Designing a nanobody against a thioredoxin-like protein

How do you grip a surface where acidic side chains crowd around exposed hydrocarbon? Covering the hydrocarbon is generally favorable, but every carboxylate that loses its water needs a new partner. That is the problem posed by our target, a thioredoxin-like fold domain-containing protein from the Terrabacteria group.

Here is the target: MSEIIILTQPSCPNCDKLKMFFKFGLKGKYNDIIKEVSKYENEDIFRELINNYEITSTPAIIINDQVLKDTQPSKVKEFIQMWENQ

And here is our starting nanobody: EVQLVESGGGLVQPGGSLRLSCAASGVTSNIYTMGWFRQAPGKGREFVATHLFIGTYYRTNYADSVKGRFTISRDNAGNSVYLQMNSLRAEDTAVYYCLFRGTKGFGSPESYNYWGQGTQVTVSS

Predicted complex (target, then binder):
């Protein structure tokens, strides 16, 4: 079962925008499979993921072994659609 | 809710081996940490080893004091972790606690940390 991982941290306006996009722009379609890995609440997993996928900023989205670093809404939709068409 | 059941503790002579088990139930995610912490009499709870499960891969980490002697592993089918403890020393004597640390679901509350009740390991001649 695939999960949508979102990497976040506190005081992150773009993280807030991404969460709002999932909630309102995508109308909650994926809410049940989203897992939030926060820099300070899941420090061990967060650190592992940024090192493994060479992620330098938040937010970021990971589905399986694929990473989206540019989380603009159109890019997020395209990324999810590519995952769903596999 | 996650529930943890530890087992495998006991009394062993220095240089001996023990294998601890921790079975987790109620796990609903492919992204979590399981691991072992220990608490010796009069001391705080200290890190021993973790197994980070990330769905498509995993990572293990160890305290320097146990590297090369302890191995953490995971049962793919049952959300269980094991701690193989070799070359045990008197300073390994402690109550060993299983930890489960989950990831937060979107729009739903989820507890981050669950602890087992502990299993006693005693290394003494």
């Amino acid at each position: 079962m695939s999960e949508i991982i979102i990497l976040t941290q506190p005081s992150c306006p773009n993280c807030d925008k991404l969460k709002m996009f999932f909630k309102f722009g995508l109308k909650g379609k994926y809410n049940d499979i989203i897992k939030e890995v926060s820099k300070y609440e899941n420090e061990d997993i967060f650190r592992e993921l940024i090192n493994n996928y060479e992620i330098t900023s938040t937010p970021a989205i990971i589905i399986n072994d694929q990473v989206l670093k540019d989380t603009q809404p159109s890019k997020v939709k395209e990324f999810i659609q590519m995952w769903e068409n596999q | 809710e996650v529930q943890l059941v530890e087992s495998g503790g006991g009394l062993v002579q220095p240089g001996g081996s023990l294998r601890l088990s921790c079975a987790a139930s109620g796990v609903t995610s492919n992204i979590y940490t399981m691991g072992w912490f220990r608490q010796a009499p009069g001391k705080g709870r200290e890190f021993v080893a973790t197994h980070l499960f990330i769905g498509t891969y995993y990572r293990t980490n160890y305290a320097d004091s146990v590297k090369g002697r302890f191995t953490i592993s995971r049962d793919n089918a049952g959300n269980s972790v094991y701690l193989q403890m070799n070359s045990l020393r008197a300073e390994d004597t402690a109550v060993y606690y299983c930890l489960f640390r989950g990831t937060k679901g979107f729009g739903s509350p989820e507890s981050y940390n669950y602890w087992g009740q502990g299993t006693q390991v005693t290394v003494s001649s």

Every structure here is modelled, and every effect on binding comes from computation rather than experiment. Numbering runs sequentially along each chain, not by an antibody scheme.

At the start, the nanobody's CDR1 loop meets the target's N-terminus, CDR2 lies along the target helix bearing Asp44 to Tyr53, and CDR3 follows the target strand from Ile34 to Val37. Each mutant is made from, and compared with, the best design so far, which we call the working design.

1. We begin with L52R and Y57V in CDR2, plus R101Y in CDR3, and predicted binding is far weaker. Binder Leu52 and Tyr57 originally rest on the target helix, while Arg101 pairs with target Asp44. The mutant cannot be placed reliably, so we have no new contacts to read.

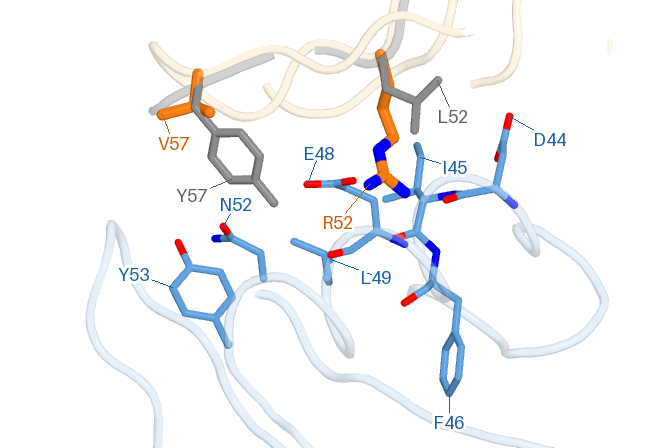
L52R and Y57V are overlaid on the earlier pose near target Asp44, Glu48 and Tyr53, with old side chains gray, new ones orange and target residues blue. Dashes in these pictures mark polar contacts in a single prediction; the description keeps to bonds found in a majority of the models.

2. Combining I31L, L52Y and G105D, one in each loop, makes predicted binding much weaker. Binder Asp105 gains a salt bridge to target Lys35, but binder positions 31 and 52 both let go of target Ile45. Uncovering that hydrophobic residue may be costly, though we cannot separate the three mutations.

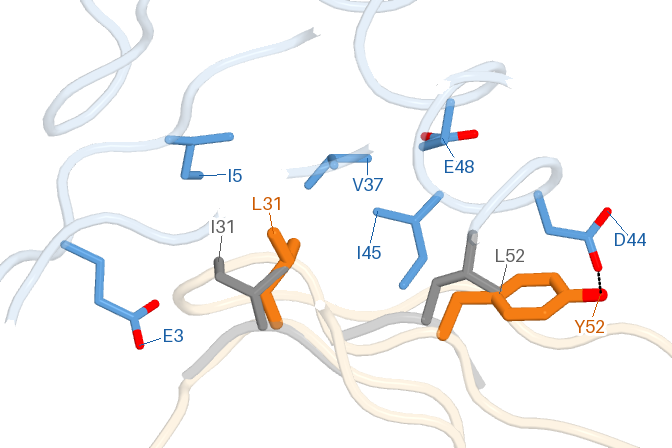
I31L and L52Y appear with target Ile5, Asp44 and Ile45.

3. Now take S29D in CDR1 with T103N and G105L in CDR3. Predicted binding weakens sharply, and no dependable pose emerges. Binder Ser29 normally hydrogen-bonds to target Glu3, so an aspartate there could be repelled. The other two positions only graze the target in the working design.

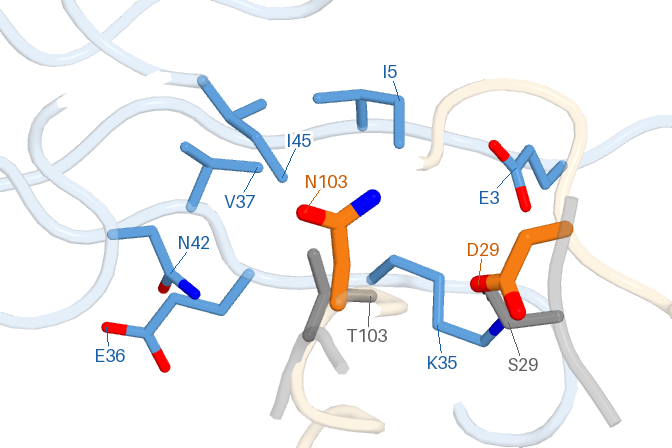
T103N and S29D are shown with target Glu3, Lys35 and Val37.

4. With Y32L in CDR1, R59I in CDR2 and Y112F in CDR3, predicted binding is again far weaker. The pose is uncertain, but we know what is removed: binder Arg59's charge, which pairs with target Glu48, and binder Tyr112's hydroxyl, which bonds to target Glu41. Binder Tyr32 has little contact to lose.

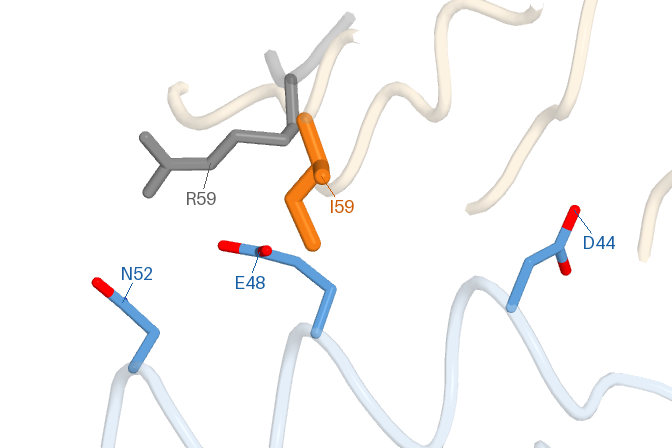
R59I is overlaid on the earlier pose beside target Asp44, Glu48 and Asn52.

5. Y57F, alone in CDR2, gives weaker predicted binding. The ring still lies against target Glu48 and Asn52, and trades Tyr53 for Leu49. Without the hydroxyl, however, its hydrogen bonds to Glu48 and Asn52 disappear. That plausibly contributes, as may the loss of CDR3 contacts with target Glu41 and Asn42.

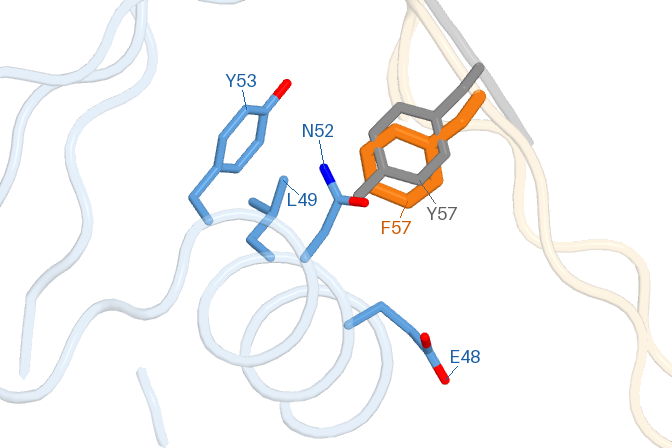
Y57F is drawn among target Glu48, Leu49, Asn52 and Tyr53.

6. What about N30Y in CDR1? Predicted binding is much weaker. The asparagine hydrogen-bonds to the backbone of target Met1 and, through its own backbone, to target Glu3, whereas tyrosine merely leans on Glu3. Binder Thr56 also loses target Asn64 and Asp65, suggesting that the bulky ring disturbs the neighboring loop's fit.

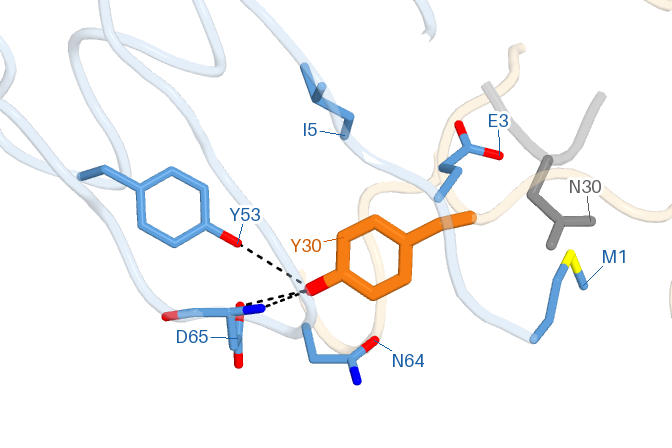
N30Y is shown with target Met1, Glu3, Asn64 and Asp65.

7. Y57V by itself leaves predicted binding far weaker. Where tyrosine covers target Glu48, Asn52 and Tyr53, the short valine hardly reaches Glu48. Phenylalanine costs less at this position, so we can infer that the ring's reach matters apart from the hydroxyl.

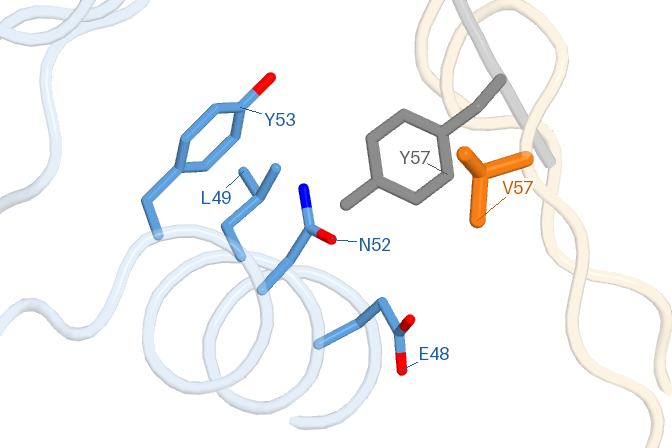
Y57V appears beside target Glu48, Asn52 and Tyr53.

8. Next come S29L and N30H in CDR1 with G105R in CDR3, and predicted binding is weaker. Binder His30 hydrogen-bonds to target Glu3, but Ser29's bond to that glutamate is gone, as is the bond to target Met1. Neither Leu29 nor Arg105 of the binder finds a lasting partner to compensate.

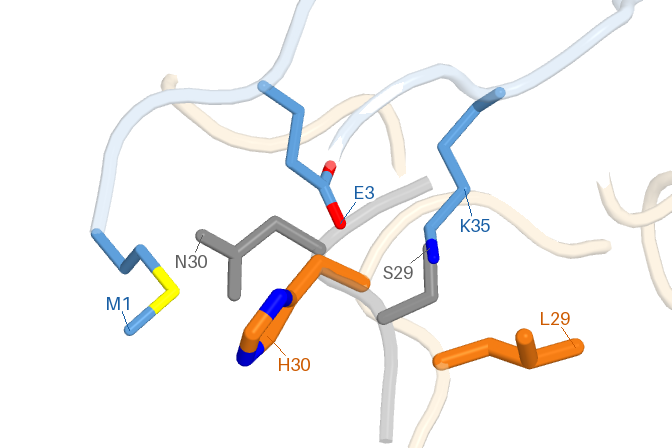
N30H and S29L are drawn with target Met1, Glu3 and Lys35.

9. When we isolate R101Y in CDR3, predicted binding is far weaker. Tyrosine cannot reproduce arginine's salt bridge to target Asp44. With no trustworthy pose for the mutant, we cannot tell whether the trouble is the missing charge or a ring that fits poorly.

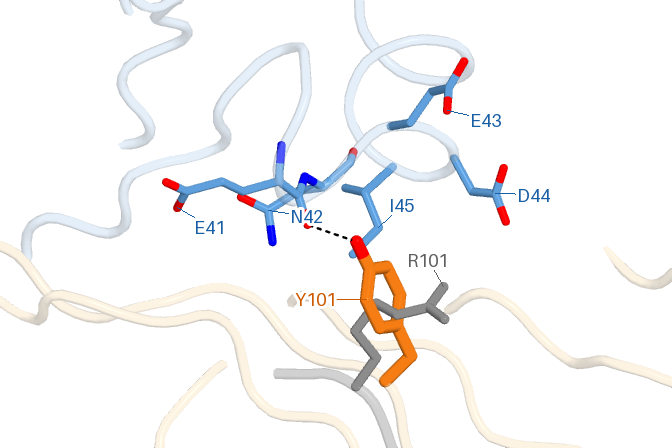
R101Y is shown near target Glu41, Asn42 and Asp44.

10. F106I, further along CDR3, leaves predicted binding about the same. Isoleucine keeps target Lys19, Phe22, Asn31 and Ile34, and exchanges Lys23 for Ile6. The backbone hydrogen bond to target Ile34 goes, while binder Gly107 gains one to target Glu36. This patch apparently accepts an aliphatic side chain, but without a gain we keep Phe106.

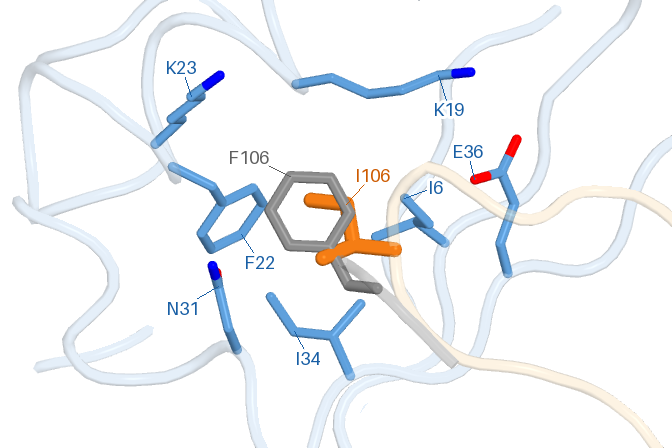
F106I sits among target Ile6, Lys19, Phe22 and Ile34.

11. For N30V and Y32V in CDR1 together with K104W in CDR3, predicted binding is much weaker. The mutations remove the amide that bonds to target Met1 and the charge that pairs with target Glu41. Either loss might matter, but the modelled complex is too uncertain to say.

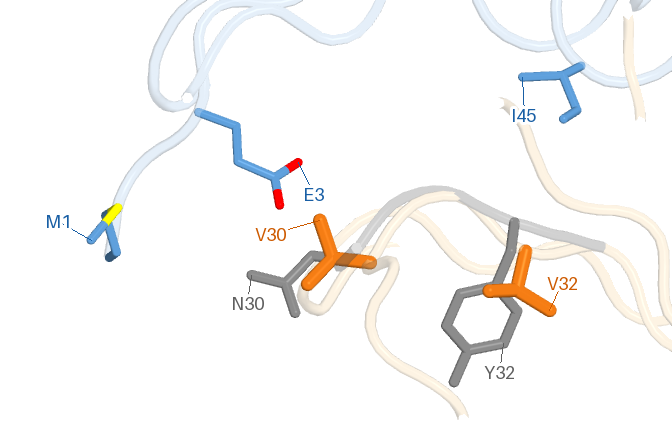
N30V and Y32V appear with target Met1, Glu3 and Ile45.

12. Making T56N in CDR2 brings no real change in predicted binding. Threonine nestles against target Asn64 and Asp65 and hydrogen-bonds to the latter, while asparagine only brushes Asp65. The contacts do not explain this tolerance. Our working design is still the starting nanobody.

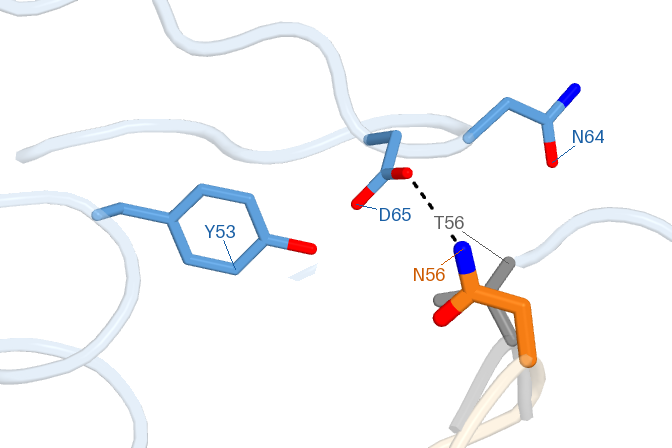
T56N is drawn beside target Tyr53, Asn64 and Asp65.

13. Now take I54L and Y57F in CDR2 with F106L in CDR3. Predicted binding is stronger. Binder Ile54 touches only target Leu49, but Leu54 spans Ile45, Glu48 and Leu49. Binder Phe57 covers target Leu49, Asn52 and Tyr53, and binder Leu106 retains target Lys19, Lys23 and Ile34. Broader coverage of the helix is a plausible explanation, although no mutant isolates I54L. Notice that the gain comes even though binder Arg101 loses its salt bridge to target Asp44. All three mutations enter the working design.

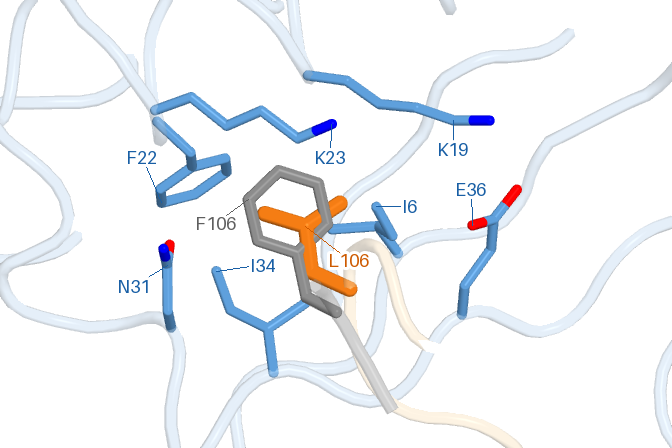
F106L is shown with target Lys19, Phe22, Lys23 and Ile34.

14. On this new background, L106A makes predicted binding far weaker. Alanine keeps none of leucine's contacts with target Lys19, Lys23 and Ile34. The nanobody shifts, and CDR1 loses its hydrogen bonds to target Glu3. A large hydrophobic side chain here seems to anchor the whole pose.

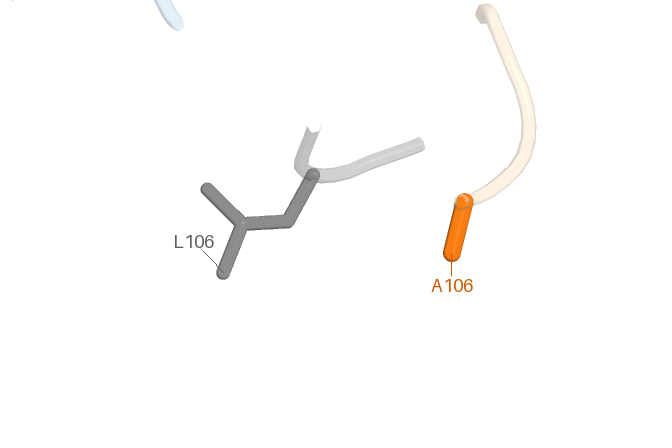
L106A is shown with the old binder laid onto the new pose, where no target residue is close enough to draw.

15. With N30S in CDR1, plus L52D and F57V in CDR2, predicted binding becomes much weaker, and no reliable pose remains. In the working design, binder Leu52 rests on target Asp44 and Ile45, an unpromising place for another negative charge. The mutant also gives up the ring over target Leu49, Asn52 and Tyr53.

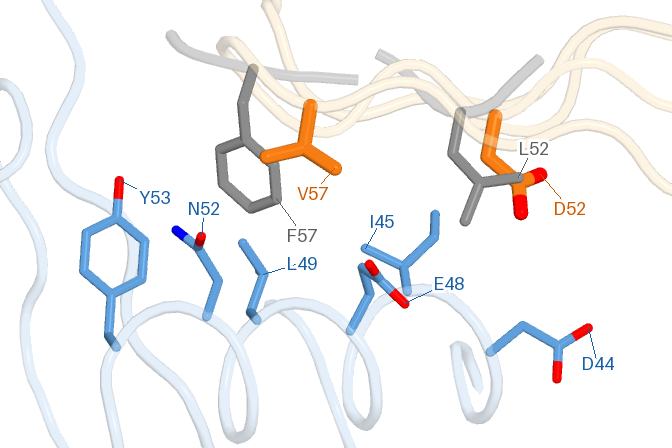
F57V and L52D appear with target Asp44, Ile45, Leu49 and Tyr53.

16. What about T103V in CDR3? Predicted binding is stronger. Threonine only skims target Lys35, Glu36 and Val37, whereas valine settles against all three. Swapping a hydroxyl for a methyl preserves the shape and probably makes burial against this strand easier. Binder Lys104 also gains a salt bridge to target Glu36, and binder Ser111 a hydrogen bond to target Asn42. We carry Val103 forward.

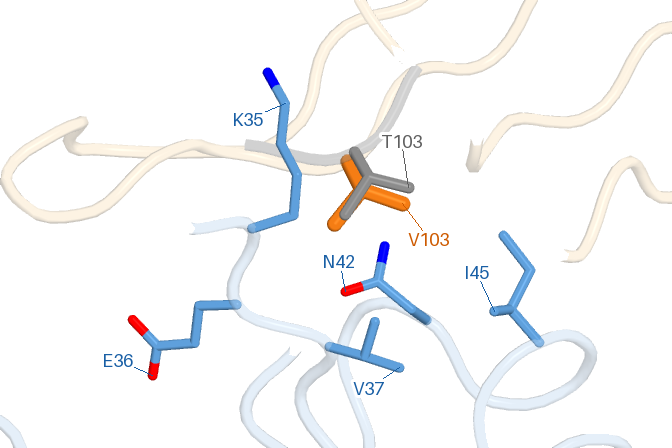
T103V is drawn with target Lys35, Glu36, Val37 and Asn42.

17. Two residues along, G105R leaves predicted binding essentially unchanged. Glycine makes only glancing contact, while arginine reaches target Lys35 and forms a salt bridge with target Asp32. Perhaps that pairing only repays the cost of desolvating and ordering a long side chain. We keep the glycine.

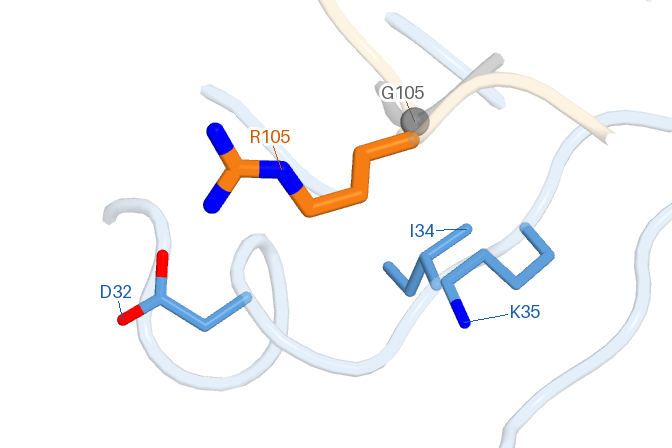
G105R is shown near target Asp32, Ile34 and Lys35.

18. Combining T33S, L52Y and V103T, one in each loop, gives weaker predicted binding. Binder position 33 stays marginal, and Tyr52 adds a hydrogen bond to target Asp44. Returning to threonine at 103, however, gives up the close fit on the strand, and the recently gained bonds to target Glu36 and Asn42 vanish. Given mutant 16, that reversal is the likely cause.

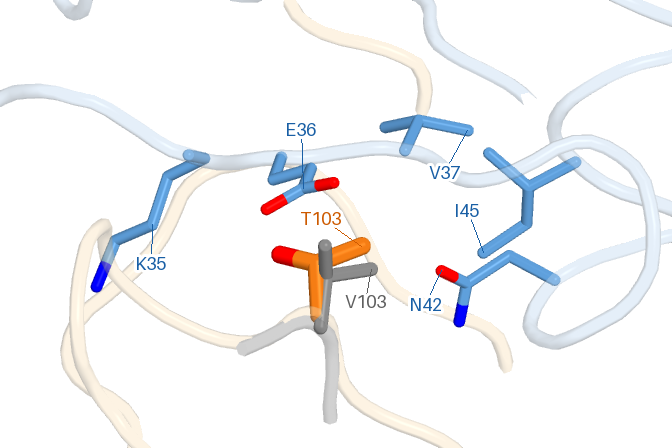
V103T appears beside target Lys35, Glu36, Val37 and Asn42.

19. For L54V and F57Y in CDR2 with S111T in CDR3, predicted binding is weaker. Binder Val54 holds only target Leu49, and binder Thr111 loses the bond to target Asn42. Binder Tyr57 regains its hydrogen bond to target Glu48, and Arg101 its salt bridge to target Asp44, but these apparently do not cover the losses. The working design stands.

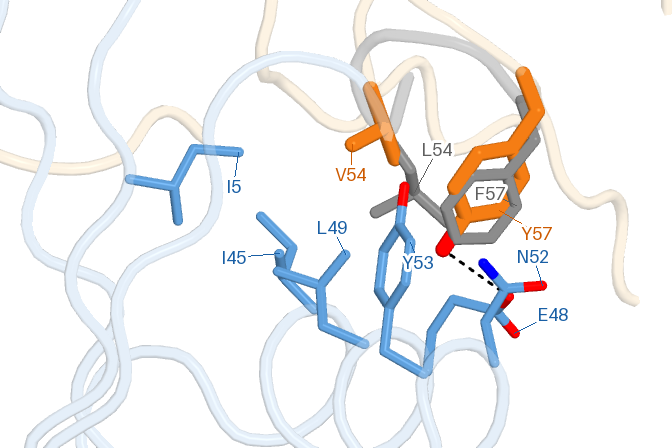
F57Y and L54V are drawn with target Ile45, Glu48, Leu49 and Tyr53.

The best design overall is therefore mutant 16, carrying I54L, Y57F, T103V and F106L. Its predicted binding is far stronger than that of the starting nanobody, and its interface is modelled with confidence.

Here is its sequence: EVQLVESGGGLVQPGGSLRLSCAASGVTSNIYTMGWFRQAPGKGREFVATHLFLGTFYRTNYADSVKGRFTISRDNAGNSVYLQMNSLRAEDTAVYYCLFRGVKGLGSPESYNYWGQGTQVTVSS

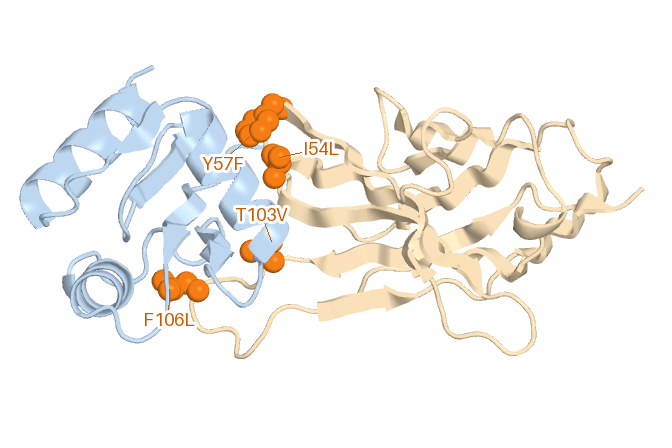
The whole final complex shows the target in pale blue and the binder in pale orange, with side chains that differ from the start as orange spheres.

So what does this target want? The predictions favor close hydrophobic contact in two places. On the target helix, binder Ile31, Leu52 and Leu54 together cover target Ile45 and Leu49, beside an aromatic ring at binder position 57. Tyrosine is preferred there in the starting design, while phenylalanine succeeds in the company of Leu54 and Leu106. Along the target strand, the predictions favor valine at binder position 103 and a large hydrophobic side chain at 106.

Around these patches, the favored design offers polar partners to the target: binder Ser29 and Asn30 for target Glu3, Arg59 for target Glu48, Lys104 for target Glu36 and Glu41, and Ser111 for target Asn42. Most of these are changed only in combination, so their individual worth is uncertain.

The predictions argue against valine at binder position 57, alanine at 106, and tyrosine at 30 or 101. Nor do they reward every added salt bridge. Here, both gains in predicted binding come with modest changes that fit nonpolar side chains more closely to the target.